# Nanobody variants against an excisionase family DNA-binding protein

The target is an excisionase family DNA binding domain-containing protein from Bacillota.

Target sequence: MQSKIEMPLEHKPILTIREASFYTGISEKKLIEITNLYACPFVLWMGNRRFIKRKAFEKFIQTSEFKGGADDEQIE

Starting nanobody, numbered sequentially: QVQLQESGGGLVQAGGSLRLSCAVSGILVSRYFNYWYRQAPGKQRELVAIIVSEEGTAYADSAKGRFTISRDNTKNTVYLQMDNLKPEDTAVYYCNAYSRRGDYWGQGTQVTVSS

The two are predicted to dock like this:
Amino acid sequence: MQSKIEMPLEHKPILTIREASFYTGISEKKLIEITNLYACPFVLWMGNRRFIKRKAFEKFIQTSEFKGGADDEQIE
Amino acid sequence: QVQLQESGGGLVQAGGSLRLSCAVSGILVSRYFNYWYRQAPGKQRELVAIIVSEEGTAYADSAKGRFTISRDNTKNTVYLQMDNLKPEDTAVYYCNAYSRRGDYWGQGTQVTVSS
């Protein structure tokens, strides 16, 4: 067996900050700031380590205006 | 050109209220995560509130129950209602619009809460 375990991010129930940043394009700095907020719905604390509950995170950022690979132009 | 312009700051007595506004041009606020940050003298800038939709809001512990972030997409404006203000709320408050398309900041508005 190779030395790594492969699981696509869209199937992982729990993400690190780095994984969540890669998955969505949200900067690590922004994710750290948001996860420090009161009752953040998608952070999971394991001691002083923070992780992202993927499904809860997807629900939080699923505003159609933010999410999407093709950024829309402003039509005036 | 993208512009974010904060207003509504000023001097207020402890226990009072202020409503900050962030008027935005050049982008649609509805397509961005909208943030309020603050920075007190000698401290790091801290996130106070985020809004991603009318139901998608979150607050710092220090603001919970006292501050309310909102936005009016027809006026392209983000608000921060601040109630029961305390001297420790004294800071420059910044609005920020963030997405994969850009990370835009206002110049800040001073809030001073006297005892």
């Amino acid at each position: 067996m190779q030395s790594k375990i492969e699981m696509p991010l869209e199937h992982k129930p729990i993400l690190t900050i780095r994984e969540a940043s890669f998955y969505t394009g949200i900067s690590e700095k922004k994710l750290i700031e948001i996860t420090n907020l009161y009752a953040c719905p998608f952070v999971l604390w394991m001691g002083n380590r923070r992780f992202i509950k993927r499904k809860a995170f997807e629900k939080f950022i699923q505003t159609s205006e933010f999410k999407g690979g093709a950024d829309d132009e402003q039509i005036e | 050109q993208v512009q974010l312009q904060e207003s509504g700051g000023g001097l207020v007595q402890a226990g009072g209220s202020l409503r900050l506004s962030c008027a935005v041009s050049g982008i649609l606020v509805s397509r961005y995560f909208n943030y309020w940050y603050r920075q007190a003298p000698g401290k790091q800038r801290e996130l106070v509130a985020i809004i991603v939709s009318e139901e998608g809001t979150a607050y710092a512990d220090s603001a919970k129950g006292r501050f309310t972030i909102s936005r009016d997409n027809t006026k392209n404006t983000v608000y921060l209602q601040m109630d029961n203000l305390k001297p420790e709320d004294t800071a420059v408050y910044y609005c920020n619009a963030y997405s994969r398309r850009g990370d835009y900041w206002g110049q800040g508005t001073q809030v001073t809460v006297s005892s």

All structures and outcomes here are computed rather than measured, and real binding may differ.

## Design 1: Gly56→Ser, Asn96→Asp, Tyr98→Gln

Together, Gly56→Ser, Asn96→Asp and Tyr98→Gln improve predicted binding over the starting nanobody. In CDR2, Ser56 rests on target Phe60 and hydrogen-bonds to its backbone, where glycine made no stable contact. In CDR3, Asp96 turns a hydrogen bond with target Lys30 into a salt bridge, and binder Asp103 also pairs with that lysine. Gln98 stays against target Lys30 and reaches Phe66, giving up the tyrosine's contacts with Ile26 and the Ser27 backbone.

Charge complementarity is a plausible source of the gain, but no swap is tested alone. This design becomes the parent, the best so far, on which further swaps are made.

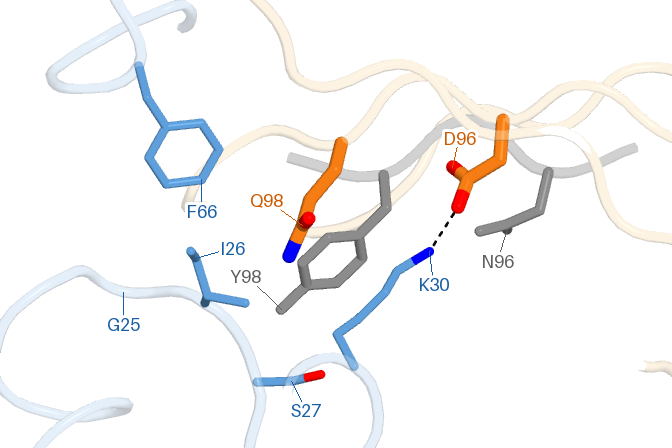
Tyr98→Gln and Asn96→Asp near target Ile26, Lys30 and Phe66, with old side chains gray, new ones orange and target residues blue. Each close-up shows one of several predicted models, with close polar atoms joined by dashes; a bond that most other predictions lack is treated as absent in the text.

## Design 2: Ala58→Leu

Against the parent, Ala58→Leu likely wins on binding. Alanine at this CDR2 position touches only target Leu37, whereas leucine also reaches Cys40, Pro41 and Phe60. The longer nonpolar side chain probably fills a hydrophobic patch that alanine leaves largely uncovered, although polar contacts also shift in the binder's other loops. Leu58 is carried forward.

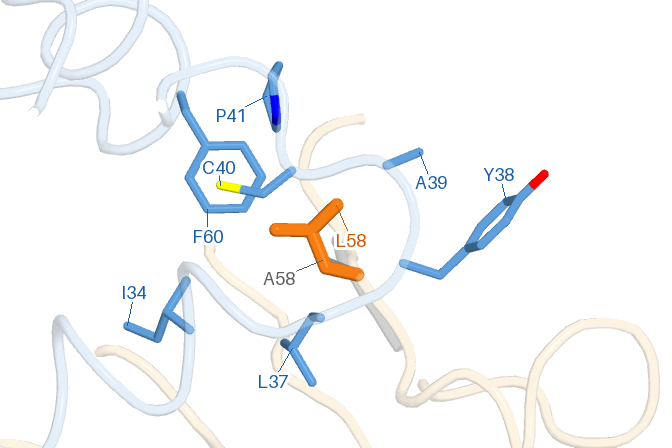
Ala58→Leu beside target Leu37, Cys40, Pro41 and Phe60.

## Design 3: Arg31→Phe

For Arg31→Phe, predicted binding is about steady. The CDR1 arginine lies against target Lys67, while phenylalanine only grazes target Phe66. Exchanging a charge for an aromatic ring with so little effect suggests that this position contributes little. The parent is kept.

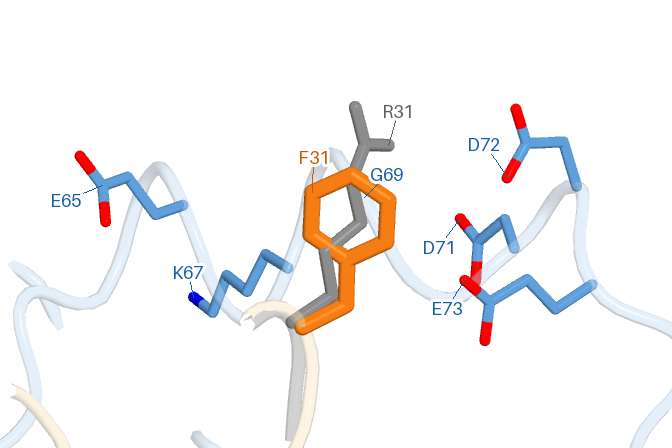
Arg31→Phe near target Glu65, Lys67 and Asp72.

## Design 4: Tyr35→Asn, Leu58→Phe, Tyr59→Pro

With Tyr35→Asn, Leu58→Phe and Tyr59→Pro, predicted binding deteriorates sharply. No reliable complex emerges, so only the parent's contacts can be described. There, Tyr35 of CDR1 covers target Lys30 and Ile34, Leu58 occupies the hydrophobic patch, and Tyr59 forms a backbone-to-backbone hydrogen bond with target Tyr38. Asparagine offers less nonpolar surface, phenylalanine may crowd the patch, and proline lacks a backbone NH. Any of these could be responsible, and none is retained.

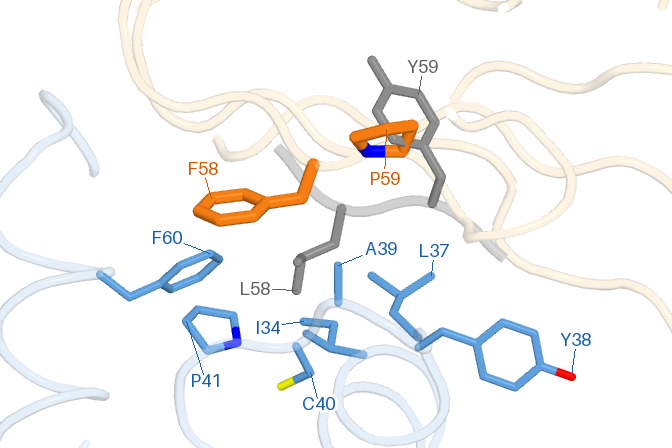
Leu58→Phe and Tyr59→Pro with target Leu37, Tyr38, Pro41 and Phe60.

## Design 5: Gln98→Trp

Gln98→Trp is expected to make the nanobody bind the target worse. Glutamine lies against target Lys30, and tryptophan keeps that contact while adding Gly25, Ile26 and Phe66. Touching more of the target therefore brings no benefit here. A bulky, mostly nonpolar ring may be a poor neighbor for the charged lysine and its aspartate partners. Gln98 stays.

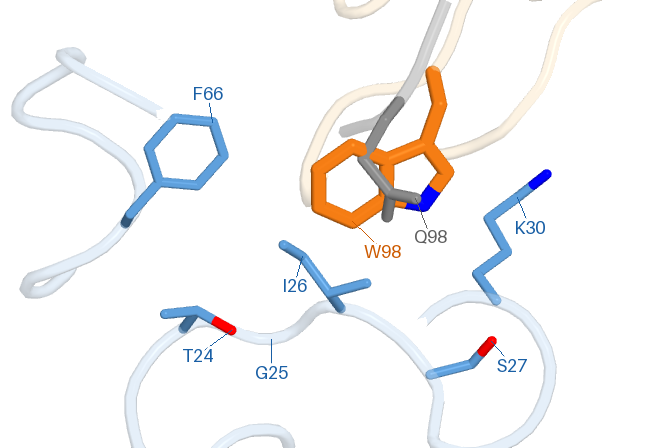
Gln98→Trp among target Gly25, Ile26, Lys30 and Phe66.

## Design 6: Tyr35→Ile, Tyr104→Gly

The pair Tyr35→Ile and Tyr104→Gly is predicted to be strongly affinity-reducing. Ile35 still touches target Lys30 but no longer reaches Ile34, and Gly104 in CDR3 loses the tyrosine's contact with target Glu73. The nanobody shifts on the target, and binder Tyr37 loses its hydrogen bond to Lys30. Either missing ring could have helped hold the original orientation. The parent is unchanged.

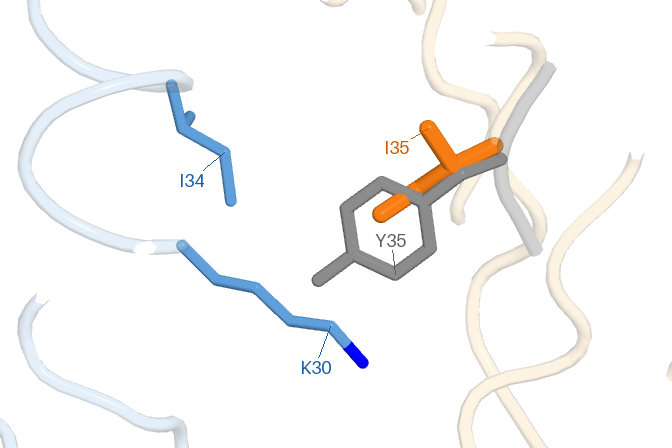
Tyr35→Ile beside target Lys30 and Ile34.

## Design 7: Arg31→Ser, Phe33→Tyr, Ser56→Asp, Asp96→Ser

Under Arg31→Ser, Phe33→Tyr, Ser56→Asp and Asp96→Ser, modelled binding worsens greatly. The placement of the nanobody is too uncertain to assign contacts. Ser96 cannot form the parent's salt bridge to target Lys30. Tyr33 adds a hydroxyl to a CDR1 ring that sat among target Ile26, Ile61 and Phe66, and Asp56 adds a charge where serine met target Phe60. These possible costs cannot be separated from each other or from the loss of Arg31, and all are discarded.

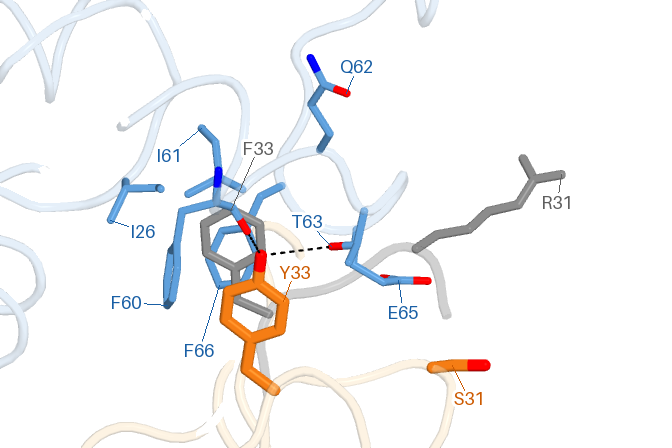
Phe33→Tyr and Arg31→Ser with target Ile26, Ile61, Glu65 and Phe66.

## Design 8: Ser56→Ala

Ser56→Ala likely ties with the parent on binding. Alanine still rests on target Phe60 but cannot hydrogen-bond to its backbone, and binder Tyr32 and Arg100 also lose contacts. The serine's hydrogen bond thus appears dispensable, which cautions against crediting it for the gain in design 1. Ser56 remains.

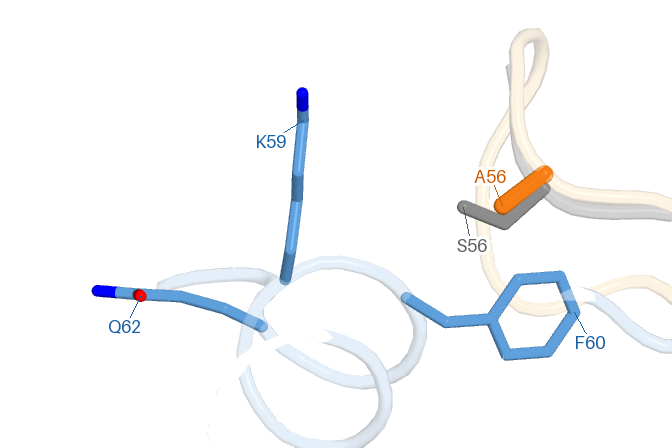
Ser56→Ala beside target Lys59, Phe60 and Gln62.

## Design 9: Leu28→Pro, Ser56→Asn

For Leu28→Pro with Ser56→Asn, computed binding is essentially level. Asparagine reproduces both the packing and the backbone hydrogen bond that serine makes with target Phe60. In CDR1, Pro28 replaces a backbone hydrogen bond to target Asp72 with simple contact, while binder Arg31 gains a salt bridge to that aspartate. These exchanges seem to balance, and neither swap is adopted.

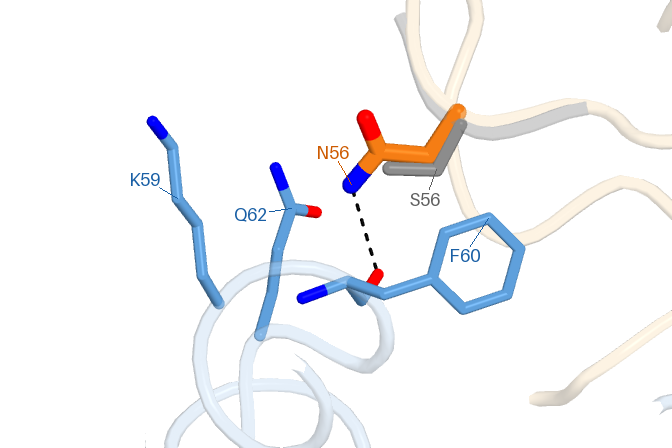
Ser56→Asn beside target Lys59, Phe60 and Gln62.

## Design 10: Thr57→Ser

After Thr57→Ser, predicted binding persists about unchanged. Both residues only brush target Phe60 from CDR2, so the deleted methyl group probably has little role at the interface. Thr57 is kept.

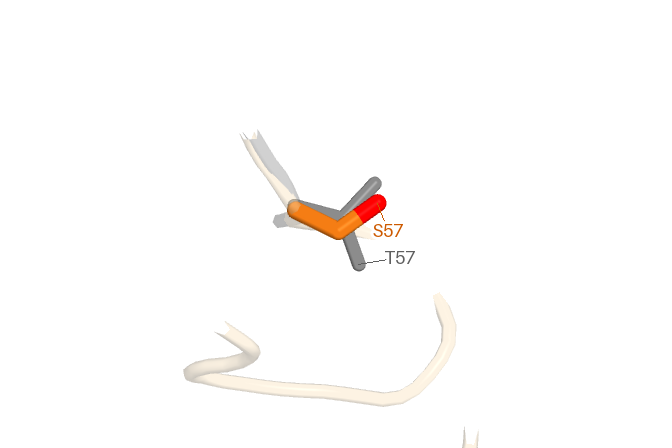
Thr57→Ser, with no target residue near enough to be drawn.

## Design 11: Gln98→Leu

Gln98→Leu is expected to make the nanobody bind far worse. Leucine leaves target Lys30 and settles against Ile26 and Phe66. Binder Tyr32 and Arg100 also lose hydrogen bonds, though the same bonds vanish in design 8 without evident cost. Since tryptophan also scores below glutamine, the likelier lesson is that this site prefers a slender polar side chain beside the lysine. The swap is dropped.

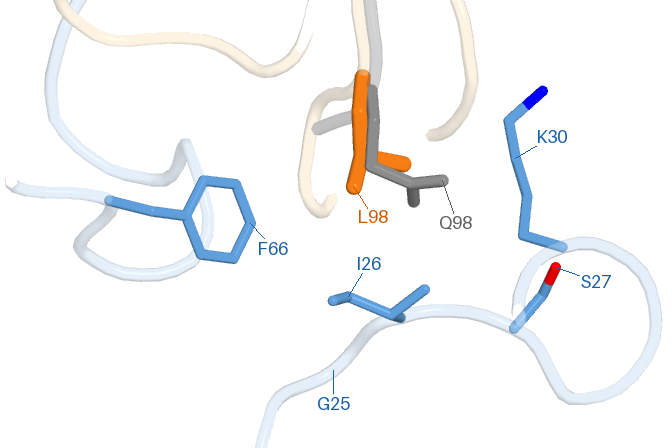
Gln98→Leu among target Ile26, Ser27, Lys30 and Phe66.

## Design 12: Tyr32→Phe, Ser56→Pro, Tyr59→Lys, Asp103→Ser

The combination of Tyr32→Phe, Ser56→Pro, Tyr59→Lys and Asp103→Ser is strongly affinity-reducing in the prediction. It yields no trustworthy binding orientation. Phe32 lacks the hydroxyl of a CDR1 tyrosine that hydrogen-bonded to target Gly69, Asp72 and Glu73, and Ser103 removes a charged partner of target Lys30. Pro56 and Lys59 may disturb the CDR2 stretch that meets target Phe60 and Tyr38. The cause is unresolved, and the parent stands.

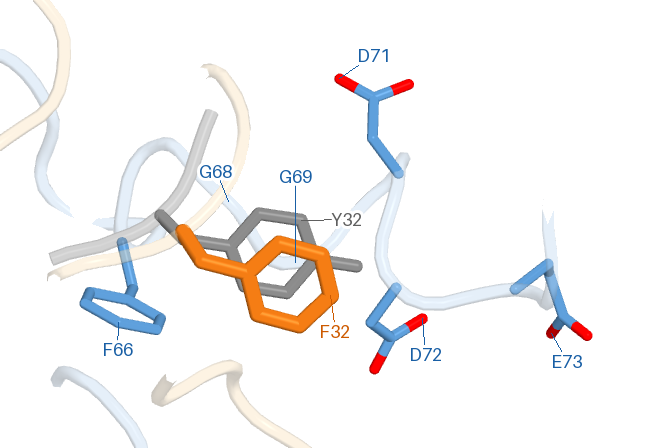
Tyr32→Phe with target Gly69, Asp72 and Glu73.

## Design 13: Leu28→Thr, Ser99→Asn

With Leu28→Thr and Ser99→Asn, modelled binding improves. The swapped residues' own contacts do not explain this: Thr28 loses the backbone hydrogen bond to target Asp72, and position 99 in CDR3 makes only glancing contacts before and after. Binder Arg100, however, leaves target Phe66, lies against Thr24 and Gly25, and hydrogen-bonds to the backbone of Tyr23. The benefit may come indirectly from this repositioning. This design is the new parent.

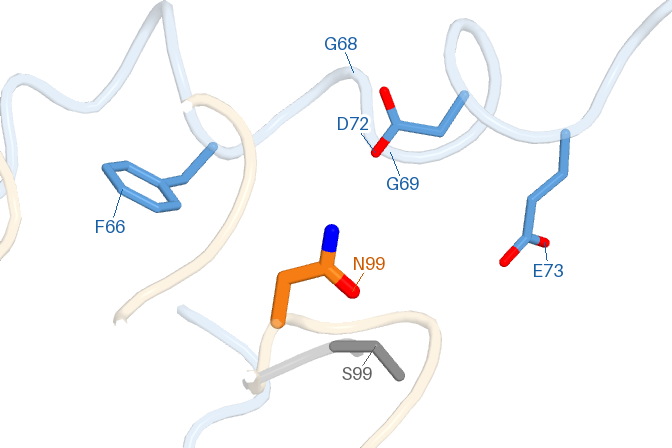
Ser99→Asn near target Phe66, Gly68 and Asp72.

## Design 14: Thr28→Leu, Ser56→Ile, Gln98→Trp, Arg100→Lys

Against the parent, Thr28→Leu, Ser56→Ile, Gln98→Trp and Arg100→Lys likely lose heavily on binding. Lys100 touches target Phe66 and abandons the arginine's hydrogen bonds to the backbone of Phe22 and Tyr23. Those residues lie near the end of a helix, where free carbonyls would suit a guanidinium group. Ile56 trades its hydrogen bond to target Phe60 for contact with Thr63, and Leu28 makes no lasting contact. Trp98, already unfavorable alone, may share the blame. None is carried forward.

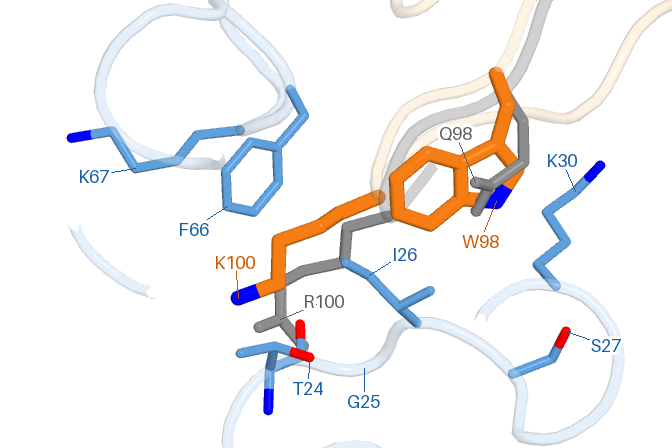
Arg100→Lys and Gln98→Trp near target Thr24, Gly25, Lys30 and Phe66.

## Design 15: Phe33→Trp, Val52→Phe

For Phe33→Trp with Val52→Phe, predicted binding is about the same. Trp33 keeps target Ile26 and Ile61, releases Phe66 and gains Ile34 and Phe57. In CDR2, Phe52 touches target Phe60 and Ile61 just as valine does, while binder Ser53 loses a hydrogen bond to target Gln62. The swaps could each be neutral or could offset one another. The parent is retained.

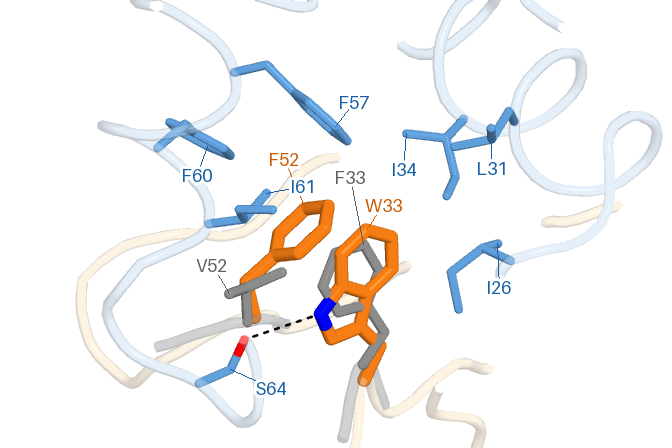
Phe33→Trp and Val52→Phe against target Ile26, Ile34, Phe57, Phe60 and Ile61.

## Design 16: Ser30→Gln

Following Ser30→Gln, computed binding shows no real change. The CDR1 serine barely reaches target Glu65 and Phe66, and glutamine makes no persistent contact, as expected for a position at the margin of the interface. Ser30 stays.

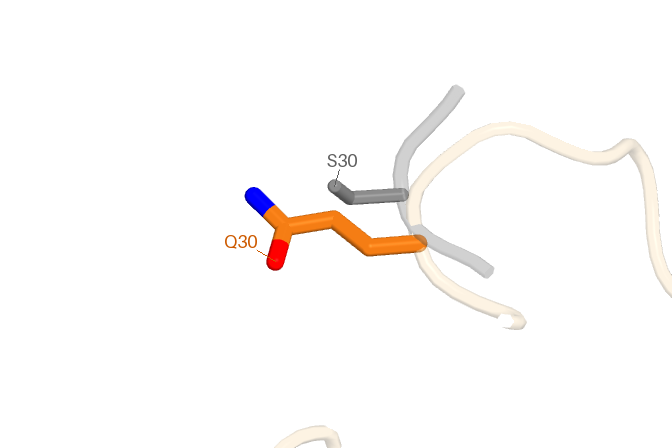
Ser30→Gln, with no target residue within drawing range.

## Design 17: Tyr35→Met, Leu58→Val

Tyr35→Met and Leu58→Val are expected to make the nanobody bind much worse. Met35 keeps target Lys30 but loses Ile34, as isoleucine did in design 6. Val58 keeps target Leu37 and Phe60 but falls short of Cys40 and Pro41, which leucine gained in design 2. Both swaps reduce nonpolar coverage, so both may contribute. They are set aside.

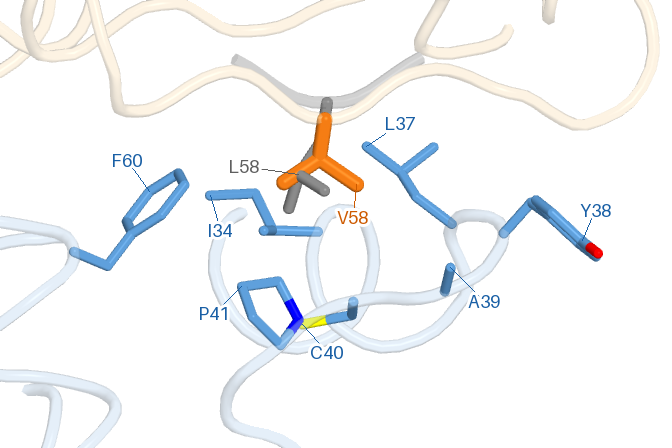
Leu58→Val beside target Leu37, Cys40, Pro41 and Phe60.

## Design 18: Tyr32→His, Phe33→Trp, Tyr35→Phe, Arg101→Gln

The set of Tyr32→His, Phe33→Trp, Tyr35→Phe and Arg101→Gln is predicted to be affinity-enhancing. Trp33 again keeps target Ile26 and Ile61, and now exchanges Phe66 for Thr24, Leu31, Ile34 and Phe57. Phe35 preserves the tyrosine's contacts with target Lys30 and Ile34, so the ring seems to suffice without its hydroxyl. His32 and Gln101 make no stable contact and replace residues making little or none. Binder Gln98 gains a hydrogen bond to the backbone of target Ser27.

Fuller burial of position 33 is an attractive explanation, but tryptophan gave no net gain alongside Phe52, and the credit belongs to the set. It becomes the parent.

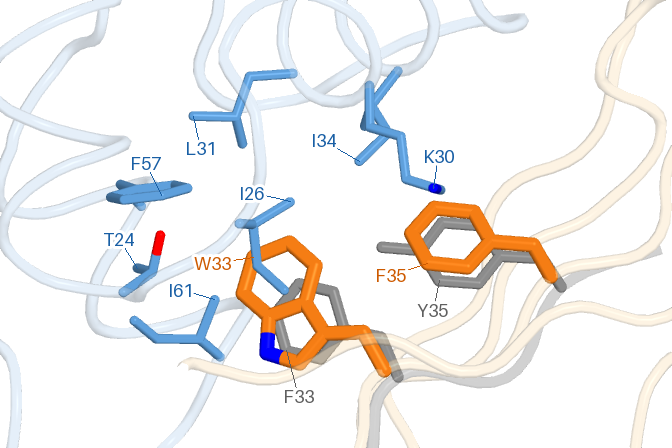
Phe33→Trp and Tyr35→Phe against target Ile26, Lys30, Leu31, Ile34, Phe57 and Ile61.

## Design 19: Trp33→Tyr, Ser56→Pro, Leu58→Pro

Under Trp33→Tyr, Ser56→Pro and Leu58→Pro, modelled binding worsens markedly. The nanobody moves on the target. Tyr33 hydrogen-bonds to the backbone of target Thr24 but loses Leu31, Ile34 and Phe57. Pro56 no longer holds target Phe60, and Pro58 keeps only that residue from the leucine's patch. Lost packing and a proline-distorted CDR2 are both plausible causes. The parent is kept.

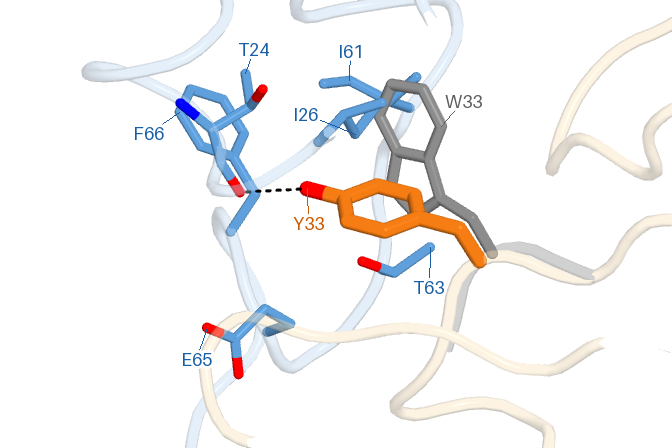
Trp33→Tyr near target Thr24, Ile26, Ile61 and Thr63, with the old binder overlaid on the new pose.

## Final design

Design 18 is the best overall and carries the swaps of designs 1, 2, 13 and 18. It is predicted to bind far better than the starting nanobody, with a confidently modelled interface.

Final sequence: QVQLQESGGGLVQAGGSLRLSCAVSGITVSRHWNFWYRQAPGKQRELVAIIVSEESTLYADSAKGRFTISRDNTKNTVYLQMDNLKPEDTAVYYCDAQNRQGDYWGQGTQVTVSS

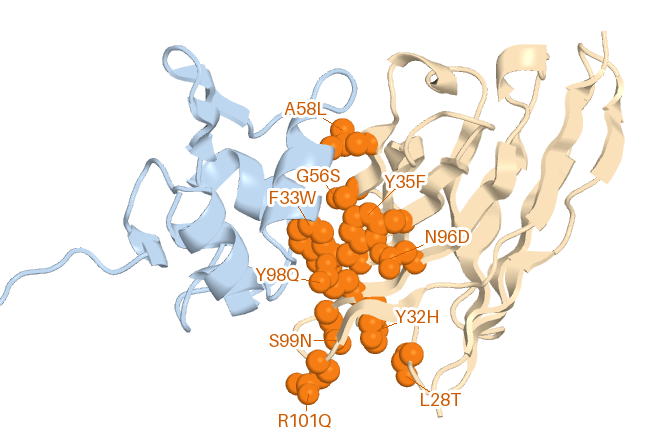
The final complex, with the target pale blue, the binder pale orange and side chains that differ from the start as orange spheres.

## What the predictions favor

The predictions favor good coverage of the target's hydrophobic surface. Binder position 58 suits leucine, which spans target Leu37, Cys40, Pro41 and Phe60 and has the clearest support from a single swap. Position 33 suits tryptophan or phenylalanine against target Ile26 and Ile61, and position 35 suits an aromatic ring across target Lys30 and Ile34.

Around target Lys30, the favored arrangement is aspartate at binder positions 96 and 103 with glutamine at 98. Binder Arg100 adds hydrogen bonds to the backbone of target Phe22 and Tyr23 and a salt bridge to Glu65. The binder's Tyr59 backbone bonds to target Tyr38, and its framework Tyr37 and Leu47 meet target Glu33. Binder positions 30, 31 and 57 tolerate the single swaps tried, and 56 accepts serine, alanine or asparagine.

Leucine and tryptophan at binder position 98 are the clearest choices to avoid. Non-aromatic residues at 35, tyrosine at 33, proline at 56, 58 or 59, and removal of Asp96, Asp103 or Arg100 all accompany large predicted losses, though only in combination with other swaps.